# Nanobody edits against a polymerase nucleotidyl transferase domain

The target was a polymerase nucleotidyl transferase domain-containing protein from Candidatus Peregrinibacteria.

Target sequence: MSGMTLTKRNGIKIAREFKLAVSGAGLPVIGVYLFGSLAKGKVHRWSDVDIAVVYRPFGADRLSESRIIRKRRNRFDVPMDIVCLRAEDMKNDWLGIAREVKQNGIAV

Starting nanobody, numbered sequentially along the chain: EVQLVESGGGLVQAGGSLGLSCSASGLTFSDNSYGWYRQAPGKQREFVARILTFGIEVYADTVKGRFTISRDNAKNTVYLQMNSLKPEDTAVYYCSSRRGTGRPYWGQGTLVTVSS

Here is the predicted structure of the unmutated complex.
């Protein structure tokens, strides 16, 4: 039904809008990155938009913080996978997702 | 009730231009994304262009550089400007509306015929 294929450029714009949404909600965001297949330029019609949000702790635990951050995707009309990383997670060299974001992510 | 009404279809010569409009009612216009799809006789409906909630535009490869989607929130209207038309663009063009990733609403369509 869709037939819609997102590009890397589309993904960058979507990630920027997501950054505005989380920042506008007053969440302590350090950075937002597009990563995954769109960031690598691998255009697939069924690909989710993979976004990493790096943030400073503000809640009871990572699970509760992640739920709050991910809720900001409610108004976006594309499938989105939101990875929520505390600032300290980005210093963890053997945390695979943090390494992927550092190596291949596009900061928006 | 949600209504999407397309207009602007007609007969145009190859290389020409045509502008389509889609008037939306019964919904909160700014909370929705809008798209244009088309269906040629004997073919499945195919994606043409979509304008996402925040104004991000997505196009099918076959129309990139020739077609432009836009929206006017004040008029509750979505547009499709079609330039450099080809006979292969002949189809019934449908407007679509969707909130988030929910089920889309469809208009009844407007016929575009491109003659060689």
């Amino acid at each position: 039904m869709s037939g819609m294929t997102l590009t890397k450029r589309n993904g960058i714009k979507i990630a920027r809008e997501f950054k505005l949404a989380v920042s506008g909600a007053g969440l302590p965001v350090i950075g937002v990155y597009l990563f995954g297949s769109l960031a690598k330029g691998k255009v697939h019609r069924w690909s989710d938009v993979d976004i990493a949000v790096v943030y400073r702790p503000f809640g009871a635990d990572r699970l509760s913080e992640s739920r709050i951050i991910r809720k900001r995707r409610n108004r976006f009309d594309v499938p989105m996978d939101i990875v929520c990383l505390r600032a300290e997670d980005m210093k963890n060299d053997w945390l695979g997702i943090a390494r992927e974001v550092k190596q291949n992510g596009i900061a928006v | 009730e949600v209504q999407l009404v397309e207009s602007g279809g007609g007969l145009v010569q190859a290389g020409g231009s045509l502008g389509l409009s889609c008037s939306a009612s019964g919904l909160t216009f700014s909370d929705n994304s809008y798209g244009w799809y088309r269906q040629a006789p004997g073919k499945q409906r195919e994606f043409v262009a979509r304008i996402l909630t925040f104004g991000i535009e997505v196009y099918a490869d076959t129309v990139k550089g020739r077609f432009t989607i836009s929206r006017d929130n004040a008029k509750n209207t979505v547009y499709l400007q079609m330039n450099s038309l080809k006979p292969e663009d002949t189809a019934v063009y449908y407007c679509s509306s969707r909130r988030g990733t929910g089920r889309p609403y469809w208009g009844q369509g407007t016929l575009v015929t491109v003659s060689s």

All structures and binding outcomes here were predicted by computer, and none was measured in an experiment.

## CDR2 along the target surface

We began in the binder's CDR2 with E57→L, which ranked better than the start and became the working design. Both side chains only grazed target N10, so direct contact did not explain the gain. The benefit may have come through the neighbours: binder L52 now reached target M4, and binder T53 hydrogen-bonded to the backbone of target R75.

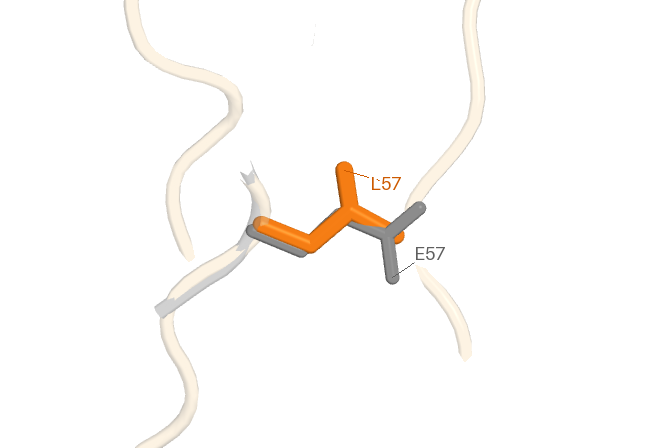
E57→L, with no target residue near enough to draw; close-ups show the old side chain in gray, the new in orange and target residues in blue. In every panel, a dashed line is a polar contact in that particular model; the description keeps to bonds found in a majority of the models.

With T53→W, also in CDR2, the design ranked worse. Tryptophan kept the hydrogen bond and lay against target R75, while binder R50 and T101 found new hydrogen bonds. But binder S33 and L52 lost their packing against target D77, and L52 left target M4. The large ring may have shifted the fit.

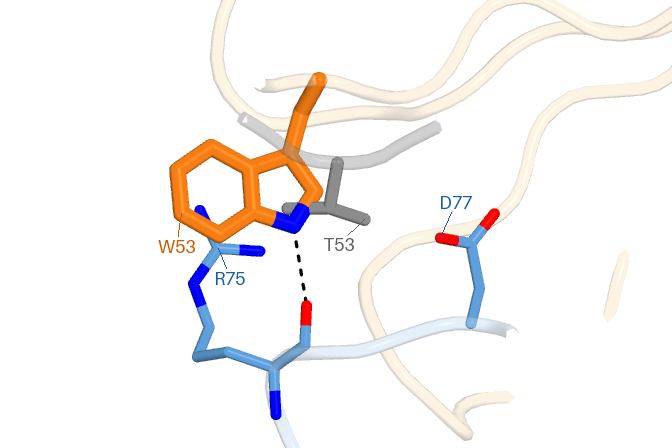
T53→W beside target R75 and D77.

Next door, L52→I also ranked worse than the working design. Leucine had touched target M4, I14, D77 and V78. Isoleucine lost I14, and binder T101 came away from target D77, although binder R50 reached target M1. Isoleucine branches closer to the backbone, a shape that perhaps suited this position poorly.

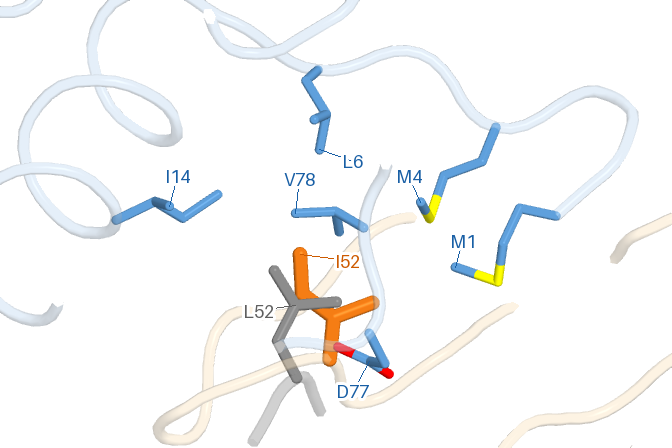
L52→I with target M1, M4, L6, I14, D77 and V78.

## CDR3 and CDR1

In CDR3, T101→M ranked better and was carried forward. Threonine had rested against target D77 alone, whereas methionine extended along the same loop to V78 and P79. A long, flexible, nonpolar side chain plausibly suited those hydrophobic residues.

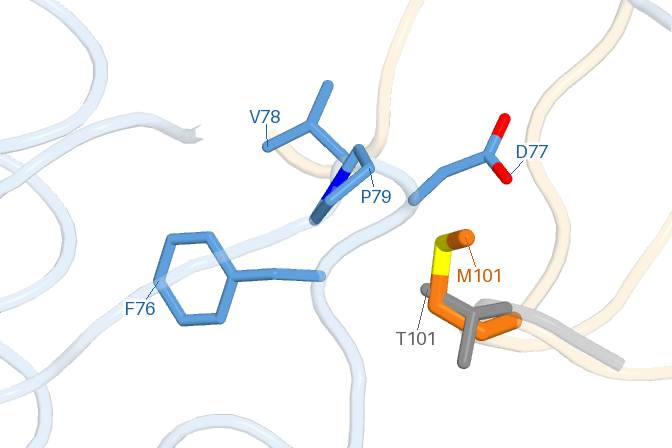
T101→M with target F76, D77, V78 and P79.

Y34→F, in CDR1, left the ranking about level, and the working design kept its tyrosine. Neither ring touched the target consistently, so the hydroxyl had no evident job at the interface. A hydrogen bond from the backbone of binder L57 to target N10 disappeared at little apparent cost.

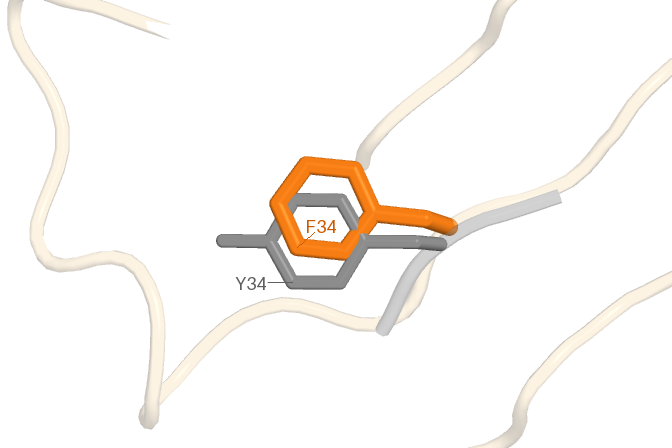
Y34→F, with no target residue near enough to draw.

## The side chains facing target F76 and D77

The CDR2 pair R50→T and F54→W ranked far worse. Arginine had lain against target M4 and formed a salt bridge with target D77, while phenylalanine had rested on target E17 and F76. The edited binder could not be placed reliably. Losing the charge, enlarging the ring, or both could have been responsible.

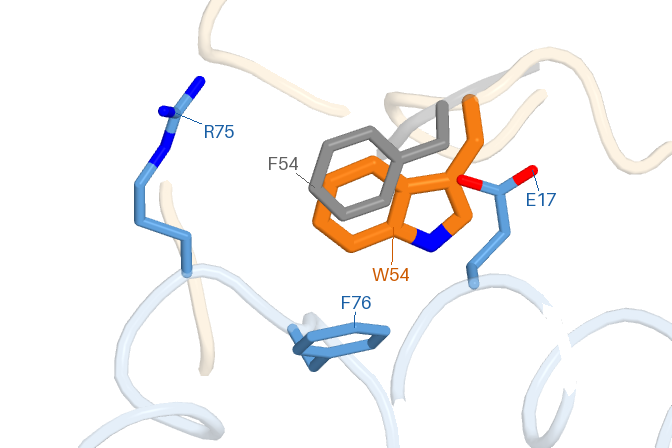
F54→W beside target E17, R75 and F76.

On its own, F54→V ranked worse. Valine still reached target E17 and F76, but binder T53 lost its packing against target R75, and binder L57 its bond to target N10. A small, branched side chain probably supported the loop less well than a broad ring.

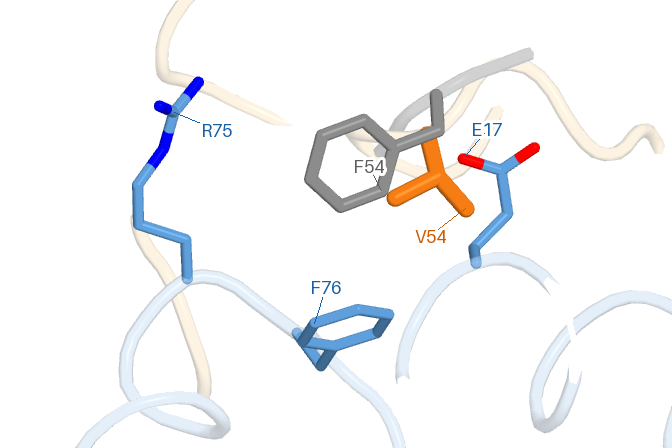
F54→V beside target E17, R75 and F76.

Combining Y34→F with L52→D gave a design that ranked better and took over as the working design. Binder F34 still made no lasting contact, and that edit alone had changed little, which pointed to the aspartate or the combination.

The contacts did not explain this result. Aspartate gave up leucine's packing against target M4, I14, D77 and V78, and sat near D77, another negative charge. Binder T53 loosened from target R75, and binder V58 left target L6. The visible gain was a hydrogen bond from framework Y37 to the backbone of target S2.

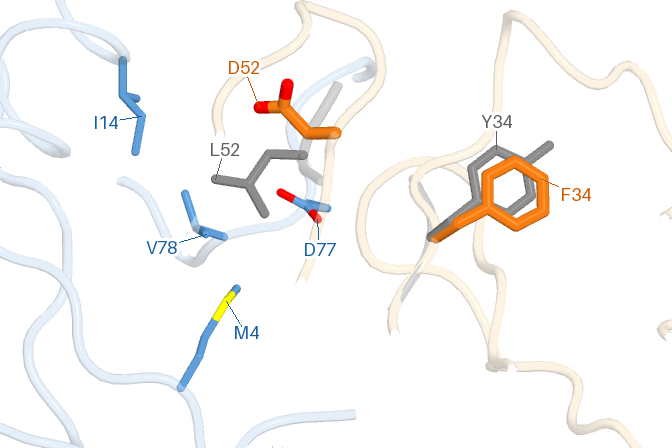
L52→D and Y34→F, with target M4, I14, D77 and V78.

## Around the target loop at R75

S30→Y in CDR1 together with G100→H in CDR3 ranked far worse. Binder S30 had just brushed target R75, and binder G100 had skimmed target N74 through D77. With rings at both positions, the predicted placement became uncertain. Crowding was plausible, but neither edit could be singled out.

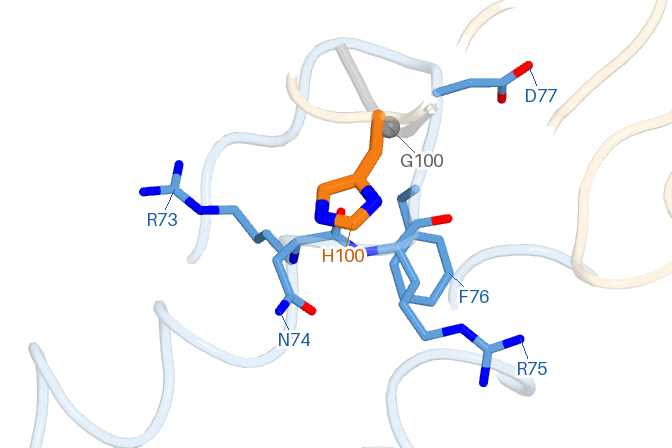
G100→H laid onto the earlier design's pose, with target R73 through D77.

Back in CDR2, F54→I ranked far worse as well. The phenylalanine by then touched target E17, R75 and F76, and isoleucine yielded no dependable binding arrangement. As with valine, being hydrophobic seemed insufficient, suggesting that the flat aromatic shape mattered.

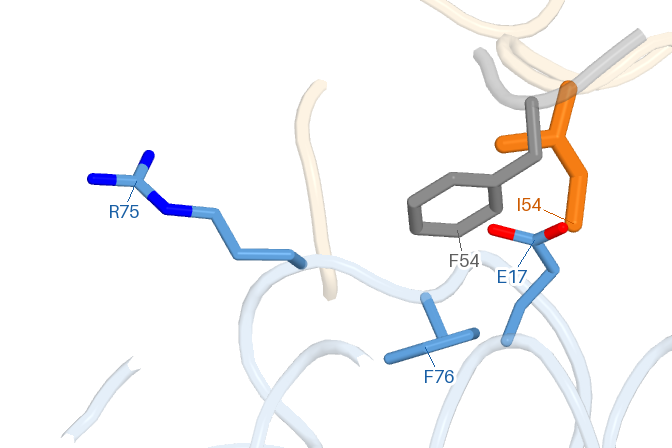
F54→I beside target E17, R75 and F76.

For R50→A with F54→M, the ranking was again far worse, and the binder's position was unresolved. Alanine could not supply arginine's salt bridge to target D77 or its reach to target M4, and methionine lacked the ring that had met target F76. Since replacing F54 alone had already hurt, the cost of losing R50 remained unknown.

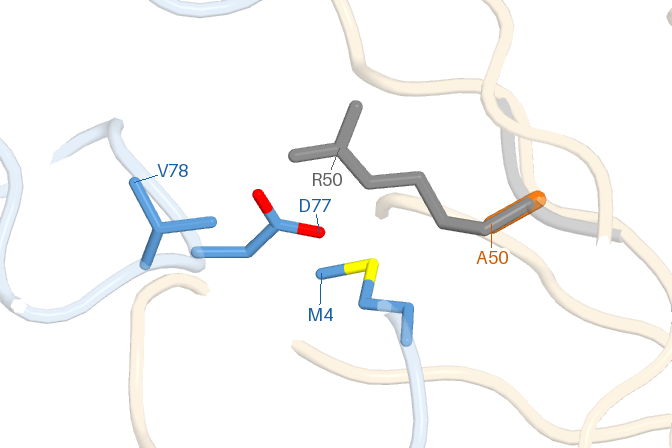
R50→A laid onto the earlier design's pose, with target M4, D77 and V78.

The single CDR3 edit G100→R ranked far worse, leaving no trustworthy complex. Glycine had only skimmed target N74 through D77, but light contact need not mean spare room. A large side chain may have crowded that loop, or the binder may have needed glycine's backbone flexibility.

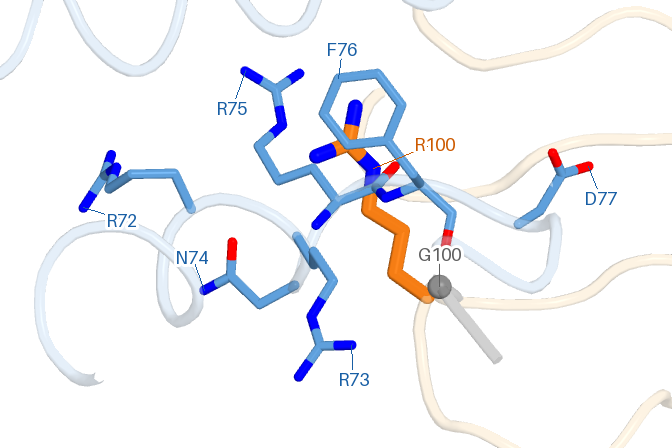
G100→R laid onto the earlier design's pose, with target R72 through D77.

T53→E, in CDR2, likewise ranked far worse. Threonine had made only glancing contact with target R75. Glutamate might in principle pair with that arginine, yet no convincing arrangement emerged. Its length, or another negative charge near binder D52 and target D77, may have been the difficulty.

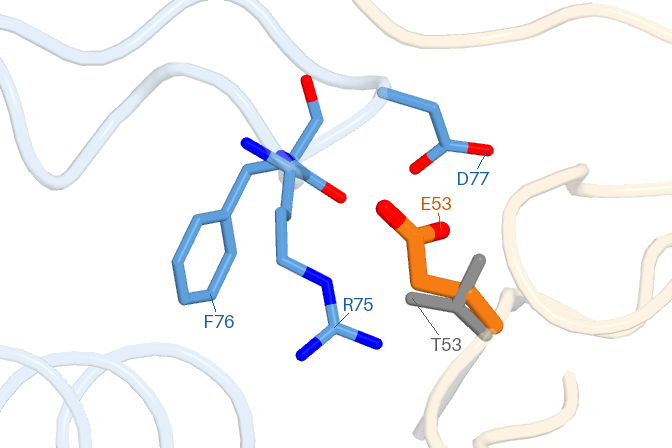
T53→E laid onto the earlier design's pose, with target R75, F76 and D77.

## CDR2 near target M4

With V58→I the design ranked about the same, so valine stayed. Isoleucine kept the contact with target M4 and also reached N10, while binder L57 lost its backbone hydrogen bond to that asparagine. The changes may have offset each other.

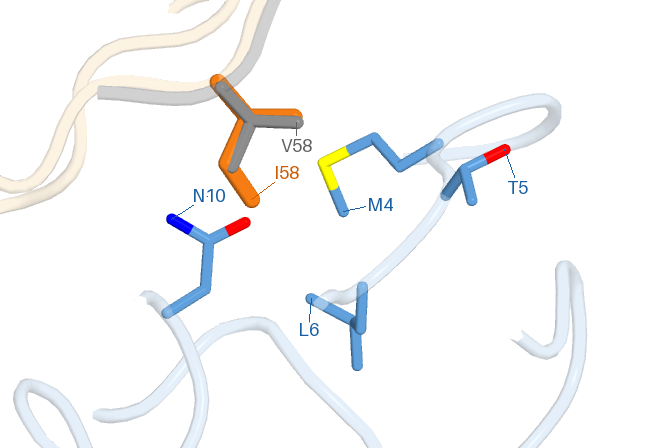
V58→I with target M4, T5, L6 and N10.

D52→E ranked far worse than the working design. Aspartate had been tolerated near target D77, but with glutamate the binder had no reliable placement. The extra methylene may have pushed the like charges too close. Negative charge alone was evidently not what this position favored.

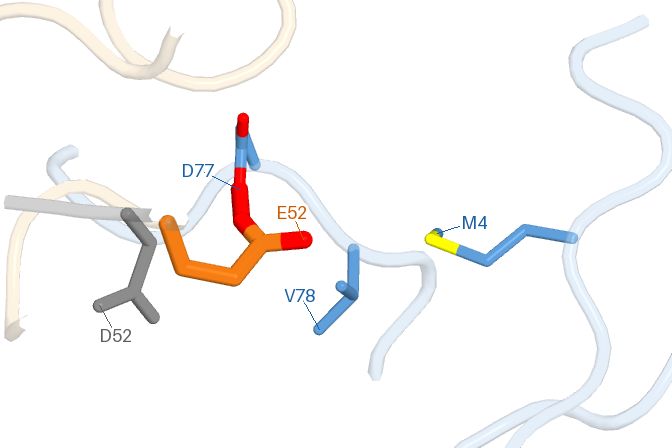
D52→E with target M4, D77 and V78.

## Binder positions 53 and 100

T53→V ranked better and was adopted as the working design. Replacing threonine's hydroxyl with a methyl turned a glancing touch on target R75 into steady packing. Binder F54 gave up its contact with R75, and binder Y37 settled against target S2. Valine probably suited the nonpolar parts of the arginine without the bulk of tryptophan or the charge of glutamate.

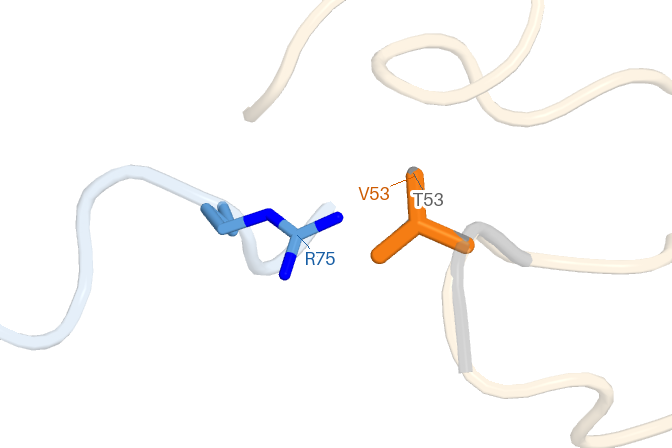
T53→V beside target R75.

Pairing V53→E with G100→Y ranked far worse and left the complex uncertain. The edits replaced the valine lying against target R75 and the glycine skimming target N74 through D77. Glutamate at 53 and a large residue at 100 had each hurt separately before, so either could have contributed.

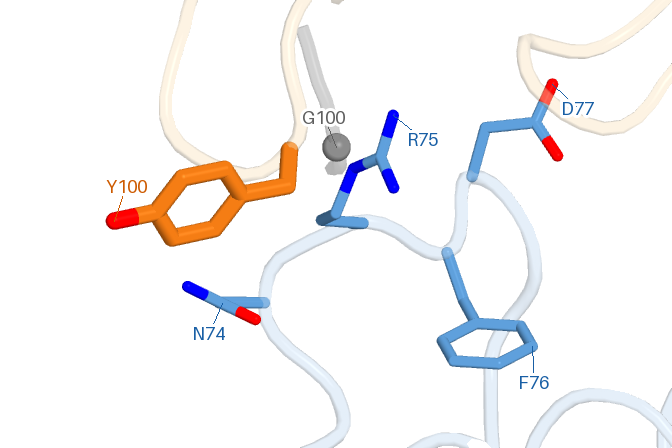
G100→Y laid onto the earlier design's pose, with target N74 through D77.

## What this target wants from a binder

The best design overall carried Y34→F, L52→D, T53→V, E57→L and T101→M. It ranked far better than the start, with a confidently predicted interface.

Its sequence: EVQLVESGGGLVQAGGSLGLSCSASGLTFSDNSFGWYRQAPGKQREFVARIDVFGILVYADTVKGRFTISRDNAKNTVYLQMNSLKPEDTAVYYCSSRRGMGRPYWGQGTLVTVSS

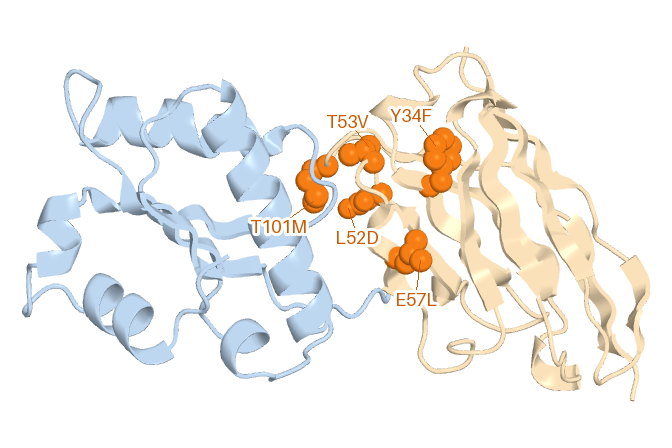
The final complex, with the target pale blue, the binder pale orange and side chains that differ from the start as orange spheres.

The predictions favored a binder that engaged the target loop from R75 to P79. Target D77 was central, with a hydrogen bond from binder S33, a salt bridge from R50 and packing from R98. Along this loop, the preferred binder side chains were a compact, nonpolar valine at 53, an aromatic phenylalanine at 54 and a long methionine at 101. Aspartate was favored at 52, for reasons the contacts left unclear.

Mostly hydrophobic binder residues covered the rest. Y37, F47 and V58 met the target's N-terminal stretch from S2 to M4, I56 lay against the target helix at K13 and I14, and L57 bonded to target N10 through its backbone.

The predictions argued against isoleucine or glutamate at binder position 52, tryptophan or glutamate at 53, branched aliphatic residues at 54, and bulk in place of G100. Keeping binder R50 looked prudent, although it was never changed alone.